# Substitutions in a nanobody against a Pseudoalteromonas STAS protein

The starting design is a nanobody (VHH) that lays its three CDR loops and part of its framework across a mostly helical face of its target, a STAS domain-containing protein from Pseudoalteromonas.

Target sequence: MFAAHGEWRILIVDSIVFIQPFGAFNREGVLEFQYDVTNQVMAVPAGTLHRVVTDLRFFELSTADSQSVVQEYFEGVKQRGYERIDYIGANALSRQLLEGLWSGTQMQVVFHDSLEAFLAHCPECQEQLPWLAGND

Starting design: QVQLQESGGGLVQAGGSLRLSCAASGSDISNWFAGWYRQAPGKQREFVAISYGDYINYAGSVKGRFTISRDNAKNTVYLQMNSLEPEDTAVYYCNVVGFGFAYWGQGTQVTVSA

A model of the two together, with the target as the first chain:
């Protein structure tokens, strides 16, 4: 059993879940992330949450032994009733993986190259700019 | 339709031990996350322990004193709490978590007197 590695922040505002992972994750870190995020989103009344914004600008990678638990988690995410998923600043490997995980679904998935590009697509998200930039 | 019933709380003197149980009904929880949280008066609920398969972890404040375990035949999760301190006083909640769900117990009070 290895110590969990990986850090994240989560913020839920109205119908949007903002998630910001940092650094490298091992399998144990991915498990702790999935546990924490699932607990927080399930505490919100059913039907409230419609969108997820995942900011990958500071995310590096997850280890190969985490792949099966990542796939299981995404099957759950696909069934939560989200209407749109936005990714910010995904590196090339992360983008390829995520495109594969969402392939064949009807989910609206959008990749943005920068925070500014995302905010132009989400005017209602301007209020979260300090949080996304780390300025709380 | 999963229900969780915590038990084993109570009043104990500092340095003592308690074992909390969380019995699940309605579904087999063997392959789900299981965890313990606690909430002291006037504070937010805080993480205590997590179990998923072979993975187990604890909050730093309880590591070495608390042990999470499972009895899959009884569909039950345990928290063994040793070397209890007054700051461990709280309502303790178990939960189980899967892909698109989380179930919580109603909590059991633990009070540690000086």
């Amino acid at each position: 059993m290895f110590a969990a590695h990986g850090e994240w922040r989560i913020l839920i505002v109205d119908s949007i879940v903002f998630i910001q992972p940092f650094g490298a994750f091992n399998r144990e870190g991915v498990l702790e992330f999935q546990y924490d995020v699932t607990n927080q989103v399930m505490a919100v009344p059913a039907g409230t949450l419609h969108r997820v914004v995942t900011d990958l600008r500071f995310f590096e990678l997850s280890t190969a032994d985490s792949q099966s638990v990542v796939q299981e988690y995404f099957e759950g995410v696909k069934q939560r009733g989200y209407e749109r998923i936005d990714y910010i600043g995904a590196n090339a490997l992360s983008r390829q993986l995520l495109e594969g995980l969402w392939s064949g679904t009807q989910m609206q998935v959008v990749f943005h190259d920068s925070l500014e590009a995302f905010l132009a697509h989400c005017p209602e998200c301007q209020e979260q700019l300090p949080w996304l930039a780390g300025n709380d | 339709q999963v229900q969780l019933q915590e038990s084993g709380g109570g009043l104990v003197q500092a340095g003592g031990s308690l074992r909390l149980s969380c019995a699940a009904s309605g579904s087999d929880i063997s392959n789900w996350f299981a965890g313990w949280y606690r909430q002291a008066p006037g504070k937010q609920r805080e993480f205590v322990a997590i179990s998923y398969g072979d993975y187990i972890n604890y909050a730093g404040s309880v590591k070495g004193r608390f042990t999470i375990s499972r009895d899959n035949a009884k569909n039950t999760v345990y928290l063994q709490m040793n070397s209890l301190e007054p700051e461990d006083t709280a309502v303790y909640y178990c939960n189980v978590v899967g892909f698109g769900f989380a179930y919580w117990g109603q909590g059991t009070q633990v009070t540690v007197s000086a």

Numbering runs sequentially along each chain, with no antibody scheme. Target Tyr35 lies among binder Phe33, Tyr37, Phe47, Ile50, Asn95 and Val97. To one side, CDR2 covers target Leu31 and Glu32; to the other, CDR3 reaches target Met42, Gly76 and Arg80.

All structures and outcomes here are computed predictions, unverified by measurement. Each variant is built on the running best, and its substitutions carry forward only if it does better.

## Ile50→Trp

Does the Ile50→Trp variant weaken or strengthen the association with the target?

Prediction: It weakens it greatly.

In CDR2, Ile50 rests against target Tyr35. With tryptophan, the binder has no reliable placement, so there are no new contacts to read. The double ring may be too large for this space.

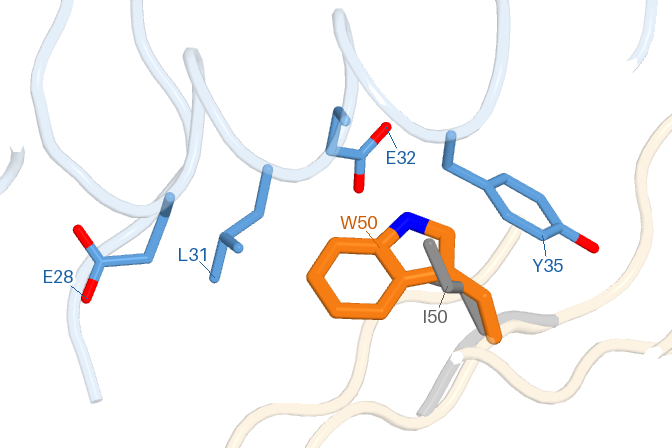
Ile50→Trp overlaid on the earlier pose, with the old side chain gray, the new one orange, and target Glu28, Leu31, Glu32 and Tyr35 blue. Dashes in these pictures mark polar contacts in a single prediction; some don't hold up in repeat predictions, and the text doesn't count them.

## Tyr55→Phe + Phe99→Asp

Does the Tyr55→Phe + Phe99→Asp variant still hold onto the target as well as before?

Prediction: No, it holds on far less well.

Removing the Tyr55 hydroxyl costs CDR2 a hydrogen bond to target Glu32 and contact with Met1. In CDR3, Phe99 lies against target Glu72 and Gly76, its backbone bonded to Arg80, whereas aspartate only grazes Gly76. Either substitution could be responsible.

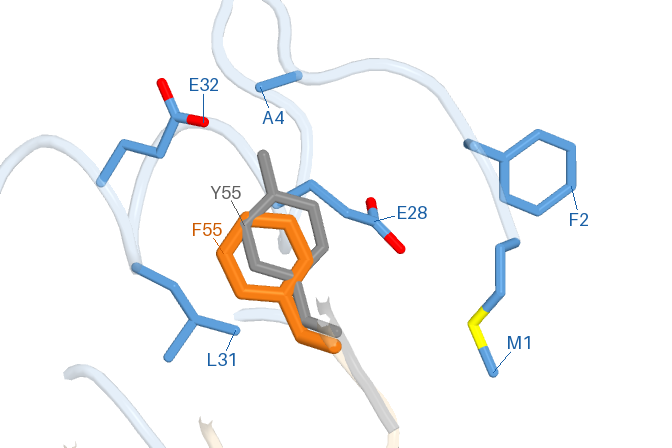
Tyr55→Phe beside target Met1, Glu28, Leu31 and Glu32.

## Phe33→Leu

Is the Phe33→Leu variant a gain, a loss or neutral for binding?

Prediction: A large loss.

Leucine keeps this CDR1 position against target Leu31 and Tyr35 and adds Gln34, but binder Tyr52 loses its hydrogen bond to target Glu72. A flat ring may seat the binder on this helix better than a branched chain does.

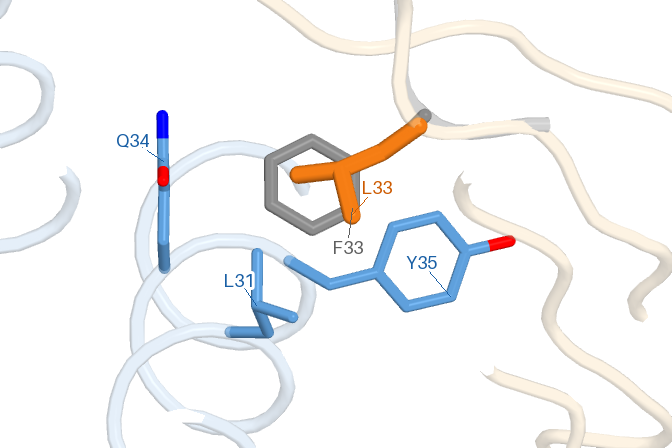
Phe33→Leu with target Leu31, Gln34 and Tyr35.

## Gly98→Trp

If we swap in Gly98→Trp, does the binder hold on any differently?

Prediction: Yes, it holds on better.

Gly98 in CDR3 only brushes target Thr38, and tryptophan finds no consistent partner. The gains come elsewhere: binder Phe33 meets target Gln34, binder Phe101 meets target Gln79, and the binder's Gly100 backbone bonds to target Arg80. Replacing a flexible glycine may settle the loop into a useful shape. This variant becomes the running best.

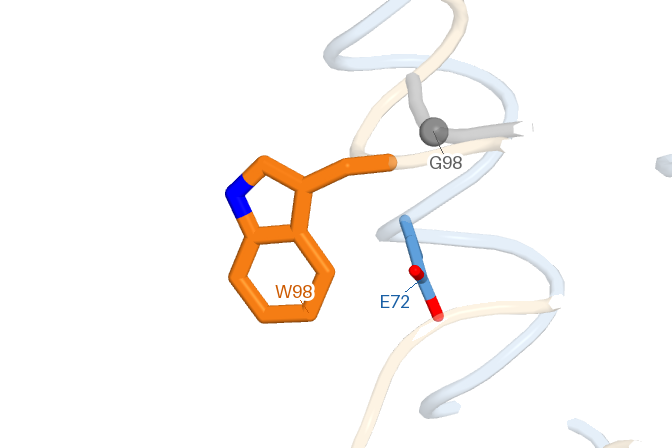
Gly98→Trp shown with target Glu72.

## Asn95→Ile

Does the Asn95→Ile variant weaken or strengthen the association?

Prediction: It weakens it sharply.

Asn95 in CDR3 touches target Tyr35 and hydrogen-bonds to both it and target Asn39. Isoleucine is similar in size, but its side chain cannot make those bonds, which may be why no dependable pose emerges.

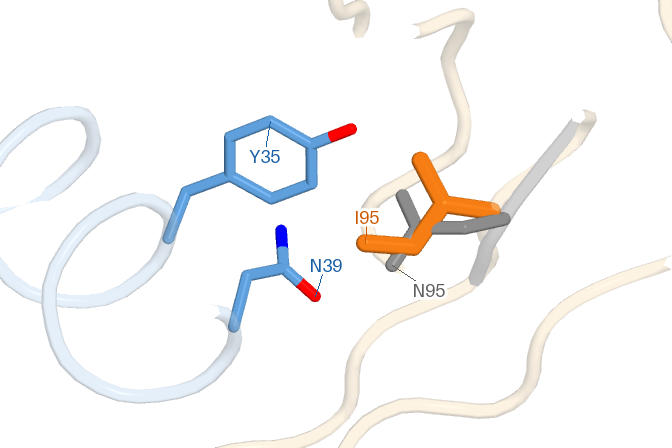
Asn95→Ile overlaid on the earlier pose, beside target Tyr35 and Asn39.

## Ile50→Met

Does the Ile50→Met variant hold on as well as the running best?

Prediction: Yes, and even better.

Methionine preserves the contact with target Tyr35 and extends to Glu32. Its slender, flexible chain probably adapts to a space that rigid tryptophan could not. Met50 joins Trp98 in the running best.

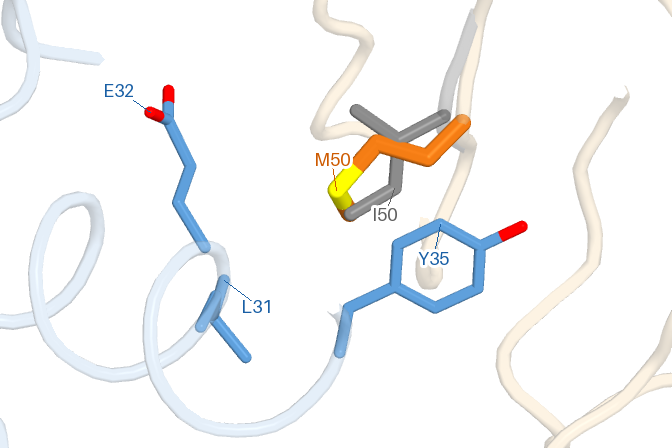
Ile50→Met with target Leu31, Glu32 and Tyr35.

## Tyr52→Arg + Ala102→Leu

Does the Tyr52→Arg + Ala102→Leu variant count as a gain, a loss or neutral?

Prediction: A loss.

In CDR2, arginine turns a hydrogen bond with target Glu72 into a salt bridge but leaves Leu31. In CDR3, leucine adds target Asn39 to alanine's contact with Met42. Meanwhile, binder Tyr37 loses its hydrogen bond to Asn39, and binder Met50 and Phe99 part from target Glu32 and Glu72, respectively. The new contacts may not repay those displaced.

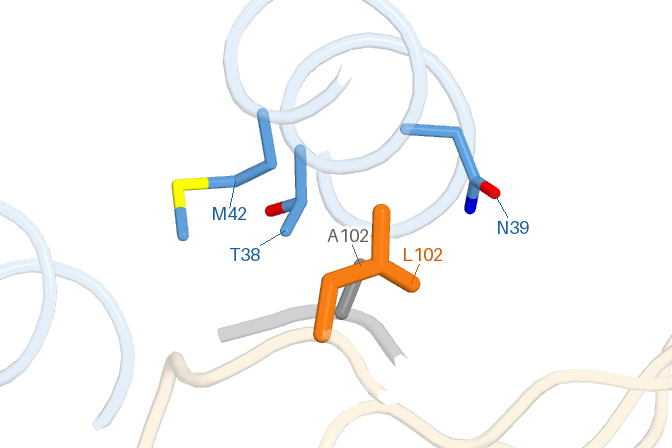
Ala102→Leu near target Thr38, Asn39 and Met42.

## Tyr52→Arg + Phe99→Leu

If we swap in Tyr52→Arg + Phe99→Leu, does the binder's hold change?

Prediction: Yes, it holds on better.

This time Arg52 forms the salt bridge with target Glu72 while keeping tyrosine's contact with Leu31. Leu99 only skims target Glu72 and Glu75, where phenylalanine rested, and binder Trp98 now lies against Glu72. Binder Met50 loses touch with target Glu32.

The smaller leucine may make room around Glu72, though neither substitution is tested alone. Both enter the running best.

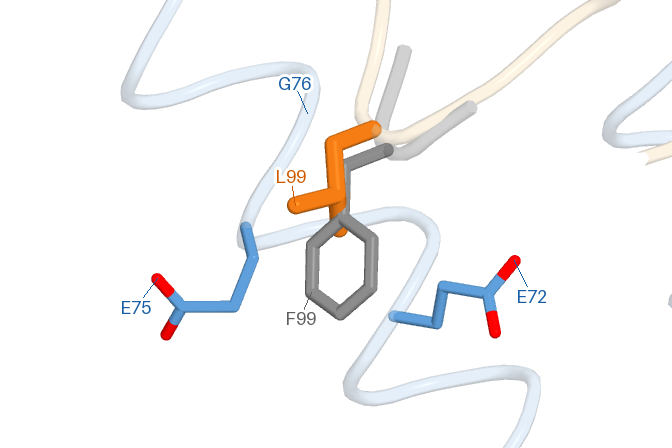
Phe99→Leu near target Glu72, Glu75 and Gly76.

## Val97→His

Does the Val97→His variant weaken or strengthen binding?

Prediction: It weakens it.

Histidine keeps this CDR3 position against target Tyr35 and Thr38 and adds a hydrogen bond to Asn39, but binder Trp98 comes away from target Glu72. Fitting a larger, polar ring here may cost more than the bond returns.

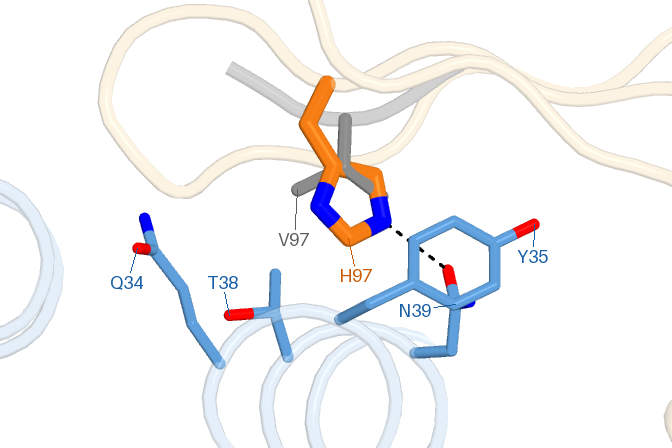
Val97→His among target Gln34, Tyr35, Thr38 and Asn39.

## Phe33→Leu + Val97→Ile

Does the Phe33→Leu + Val97→Ile variant still hold on as well as before?

Prediction: No, it holds on less well.

Both positions keep their target partners. However, binder Tyr37 loses its bond to target Asn39, and binder Arg52 approaches the like-charged target Arg27. Leu33 is a suspect, having done poorly alone, but the part played by Ile97 is unresolved.

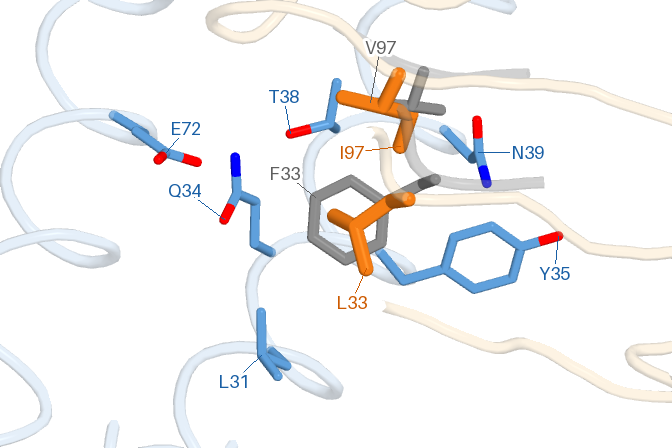
Phe33→Leu + Val97→Ile with target Leu31, Gln34, Tyr35 and Thr38.

## Gly35→Thr + Gly100→Ala

Is the Gly35→Thr + Gly100→Ala variant a gain, a loss or neutral?

Prediction: A large loss.

Binder Gly35 in CDR1 scarcely meets target Tyr35, while threonine hydrogen-bonds to it. In CDR3, Ala100 keeps the backbone bond to target Arg80 and adds contact with Tyr73 and Gly76. Yet the whole binder shifts, and its framework residues Tyr37 and Phe47 stop packing against Tyr35. One or both glycines probably leave room that the original fit needs.

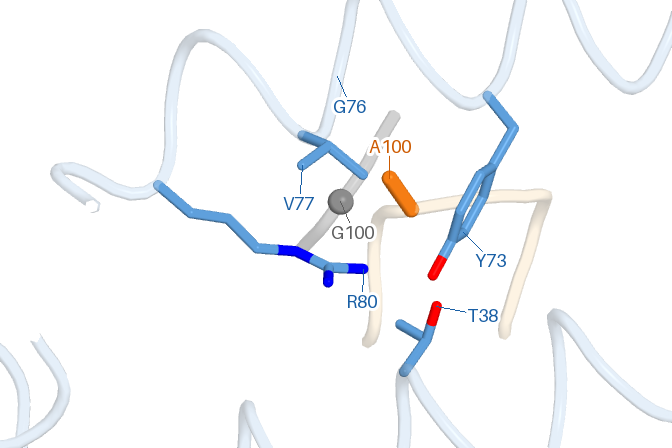
Gly100→Ala near target Tyr73, Gly76 and Arg80.

## Asn57→His

If we swap in Asn57→His, does the binder hold on any differently?

Prediction: Not really; about the same as before.

Both side chains sit against target Glu32, and histidine adds a hydrogen bond to it. That bond brings no clear benefit, perhaps because water competes for the glutamate. The running best keeps Asn57 in CDR2.

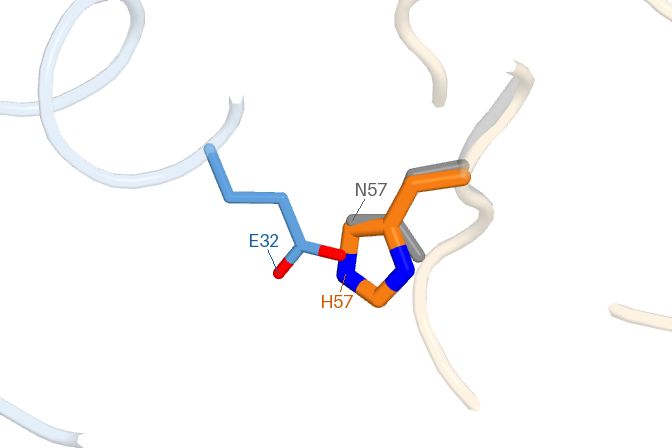
Asn57→His beside target Glu32.

## Asn95→Leu

Does the Asn95→Leu variant weaken or strengthen the association?

Prediction: It weakens it greatly.

Like isoleucine, leucine leaves the binder without a trustworthy pose. The same result from differently branched hydrocarbons suggests that asparagine's hydrogen bonds to target Tyr35 and Asn39 are what matter.

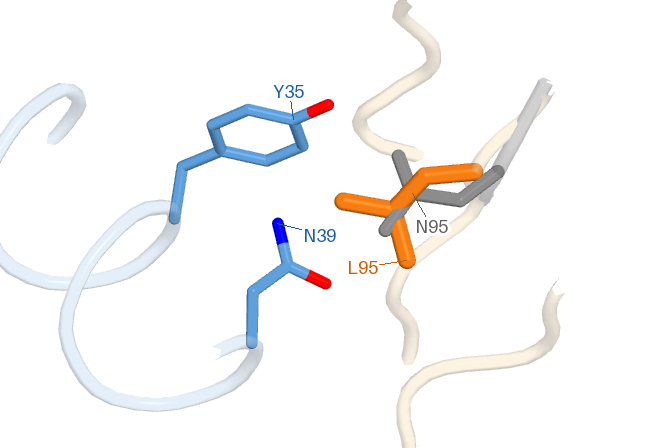
Asn95→Leu overlaid on the earlier pose, with target Tyr35 and Asn39.

## Asp54→Tyr

Does the Asp54→Tyr variant still hold onto the target as well?

Prediction: Yes, about as well.

Aspartate and tyrosine alike only graze target Met1. This CDR2 position seems too peripheral for the change in size and charge to matter, and Asp54 stays.

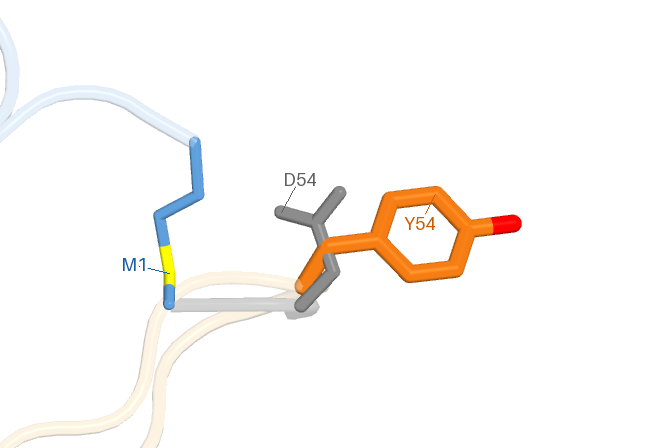
Asp54→Tyr near target Met1.

## Phe33→Trp

Is the Phe33→Trp variant a gain, a loss or neutral for binding?

Prediction: A large loss.

Tryptophan retains contact with target Leu31, Gln34 and Tyr35 and bonds to the Leu31 backbone. Across the interface, though, binder Gly100 loses its bond to target Arg80, and binder Phe101 leaves target Met42. With leucine also doing poorly, the site appears to suit phenylalanine's particular size and shape.

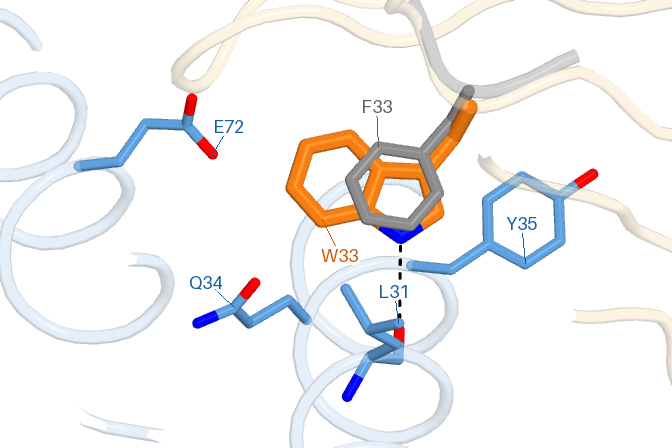
Phe33→Trp with target Leu31, Gln34, Tyr35 and Glu72.

## Gly35→Ile + Met50→Ile

If we swap in Gly35→Ile + Met50→Ile, does the hold change?

Prediction: Yes, the binder loses much of its hold.

Both isoleucines press against target Tyr35, which methionine already touched and glycine hardly reached. Binder Tyr37 switches its hydrogen bond from target Asn39 to Tyr35, while binder Phe47 leaves Tyr35 and binder Asn57 leaves target Glu32. Crowding at binder position 35 is plausible, but this variant also undoes the earlier gain from Met50.

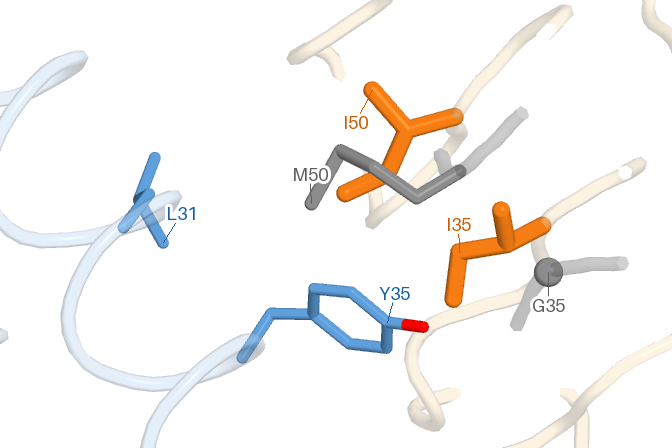
Gly35→Ile + Met50→Ile beside target Leu31 and Tyr35.

## Phe101→Asn

Does the Phe101→Asn variant weaken or strengthen binding?

Prediction: It does neither to any clear degree.

Phe101 in CDR3 rests on target Met42 and Gln79, which asparagine merely brushes. The ring's packing apparently adds little, although the contacts do not show why. The running best keeps Phe101.

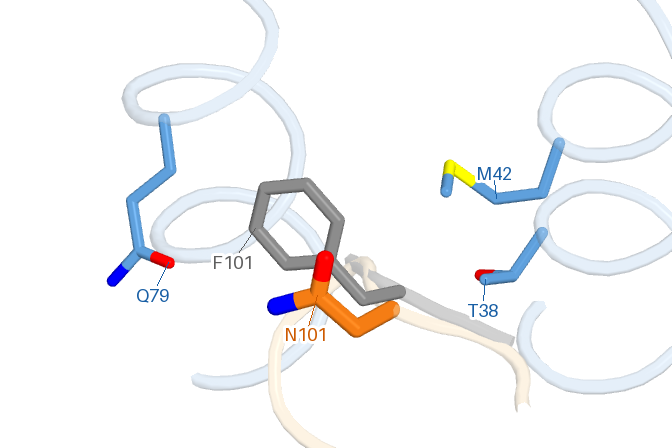
Phe101→Asn near target Thr38, Met42 and Gln79.

## Tyr55→Asn

Does the Tyr55→Asn variant still hold on as well as before?

Prediction: No, it holds on less well.

Tyrosine spans target Met1, Glu28, Leu31 and Glu32, with a hydrogen bond to Glu32. Asparagine stays against Glu28 and Leu31 and bonds to the Glu28 backbone, but seems too short to cover the rest.

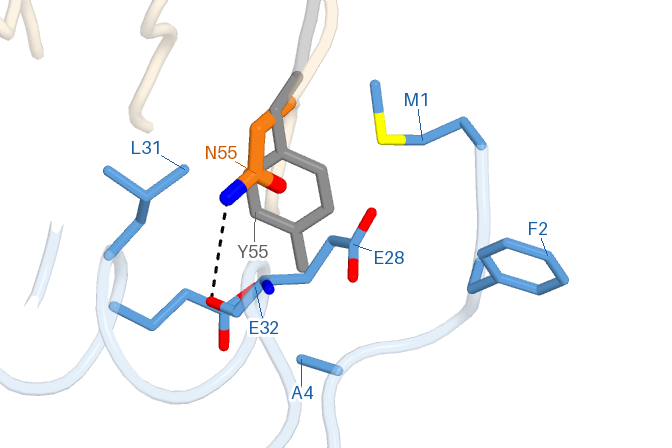
Tyr55→Asn with target Met1, Glu28, Leu31 and Glu32.

## The resulting design

The overall best design carries Ile50→Met + Tyr52→Arg + Gly98→Trp + Phe99→Leu. It is predicted to bind far better than the starting design, with a confidently modelled interface.

Final sequence: QVQLQESGGGLVQAGGSLRLSCAASGSDISNWFAGWYRQAPGKQREFVAMSRGDYINYAGSVKGRFTISRDNAKNTVYLQMNSLEPEDTAVYYCNVVWLGFAYWGQGTQVTVSA

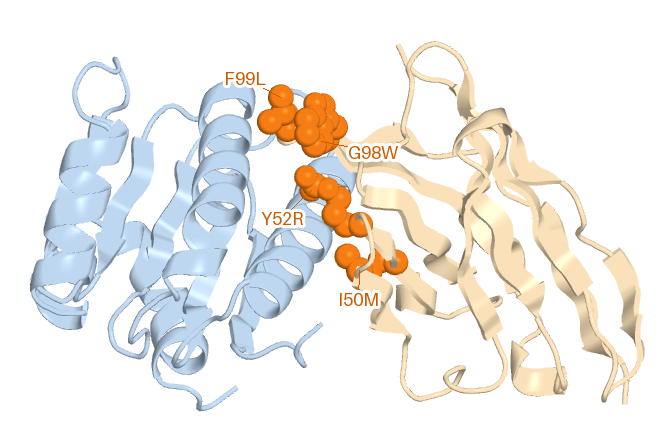
The whole final complex, with the target pale blue, the binder pale orange, and binder Met50, Arg52, Trp98 and Leu99 side chains as orange spheres.

## What this target wants from a binder

The predictions favor a closely fitted pocket around target Tyr35. The binder builds it from aromatic Phe33, Tyr37 and Phe47, flexible Met50, compact Val97 and polar Asn95. Asn95 hydrogen-bonds to that tyrosine and, along with Tyr37, to target Asn39.

Around the pocket, they favor binder Tyr55 for its broad reach and bond to target Glu32, and Trp98 in a loop that offers the Gly100 backbone to target Arg80. Near target Glu72, they favor positively charged Arg52 together with Leu99. Binder positions 54, 57 and 101 each tolerate the replacement tried.

The predictions argue against branched hydrocarbons at binder position 95, leucine or tryptophan at 33, tryptophan at 50, histidine at 97 and asparagine at 55. Enlarging binder Gly35 also looks risky, though it is tested only alongside other substitutions. Several poorer variants add a hydrogen bond while losing contacts elsewhere, so a new contact is best judged by what happens across the whole interface.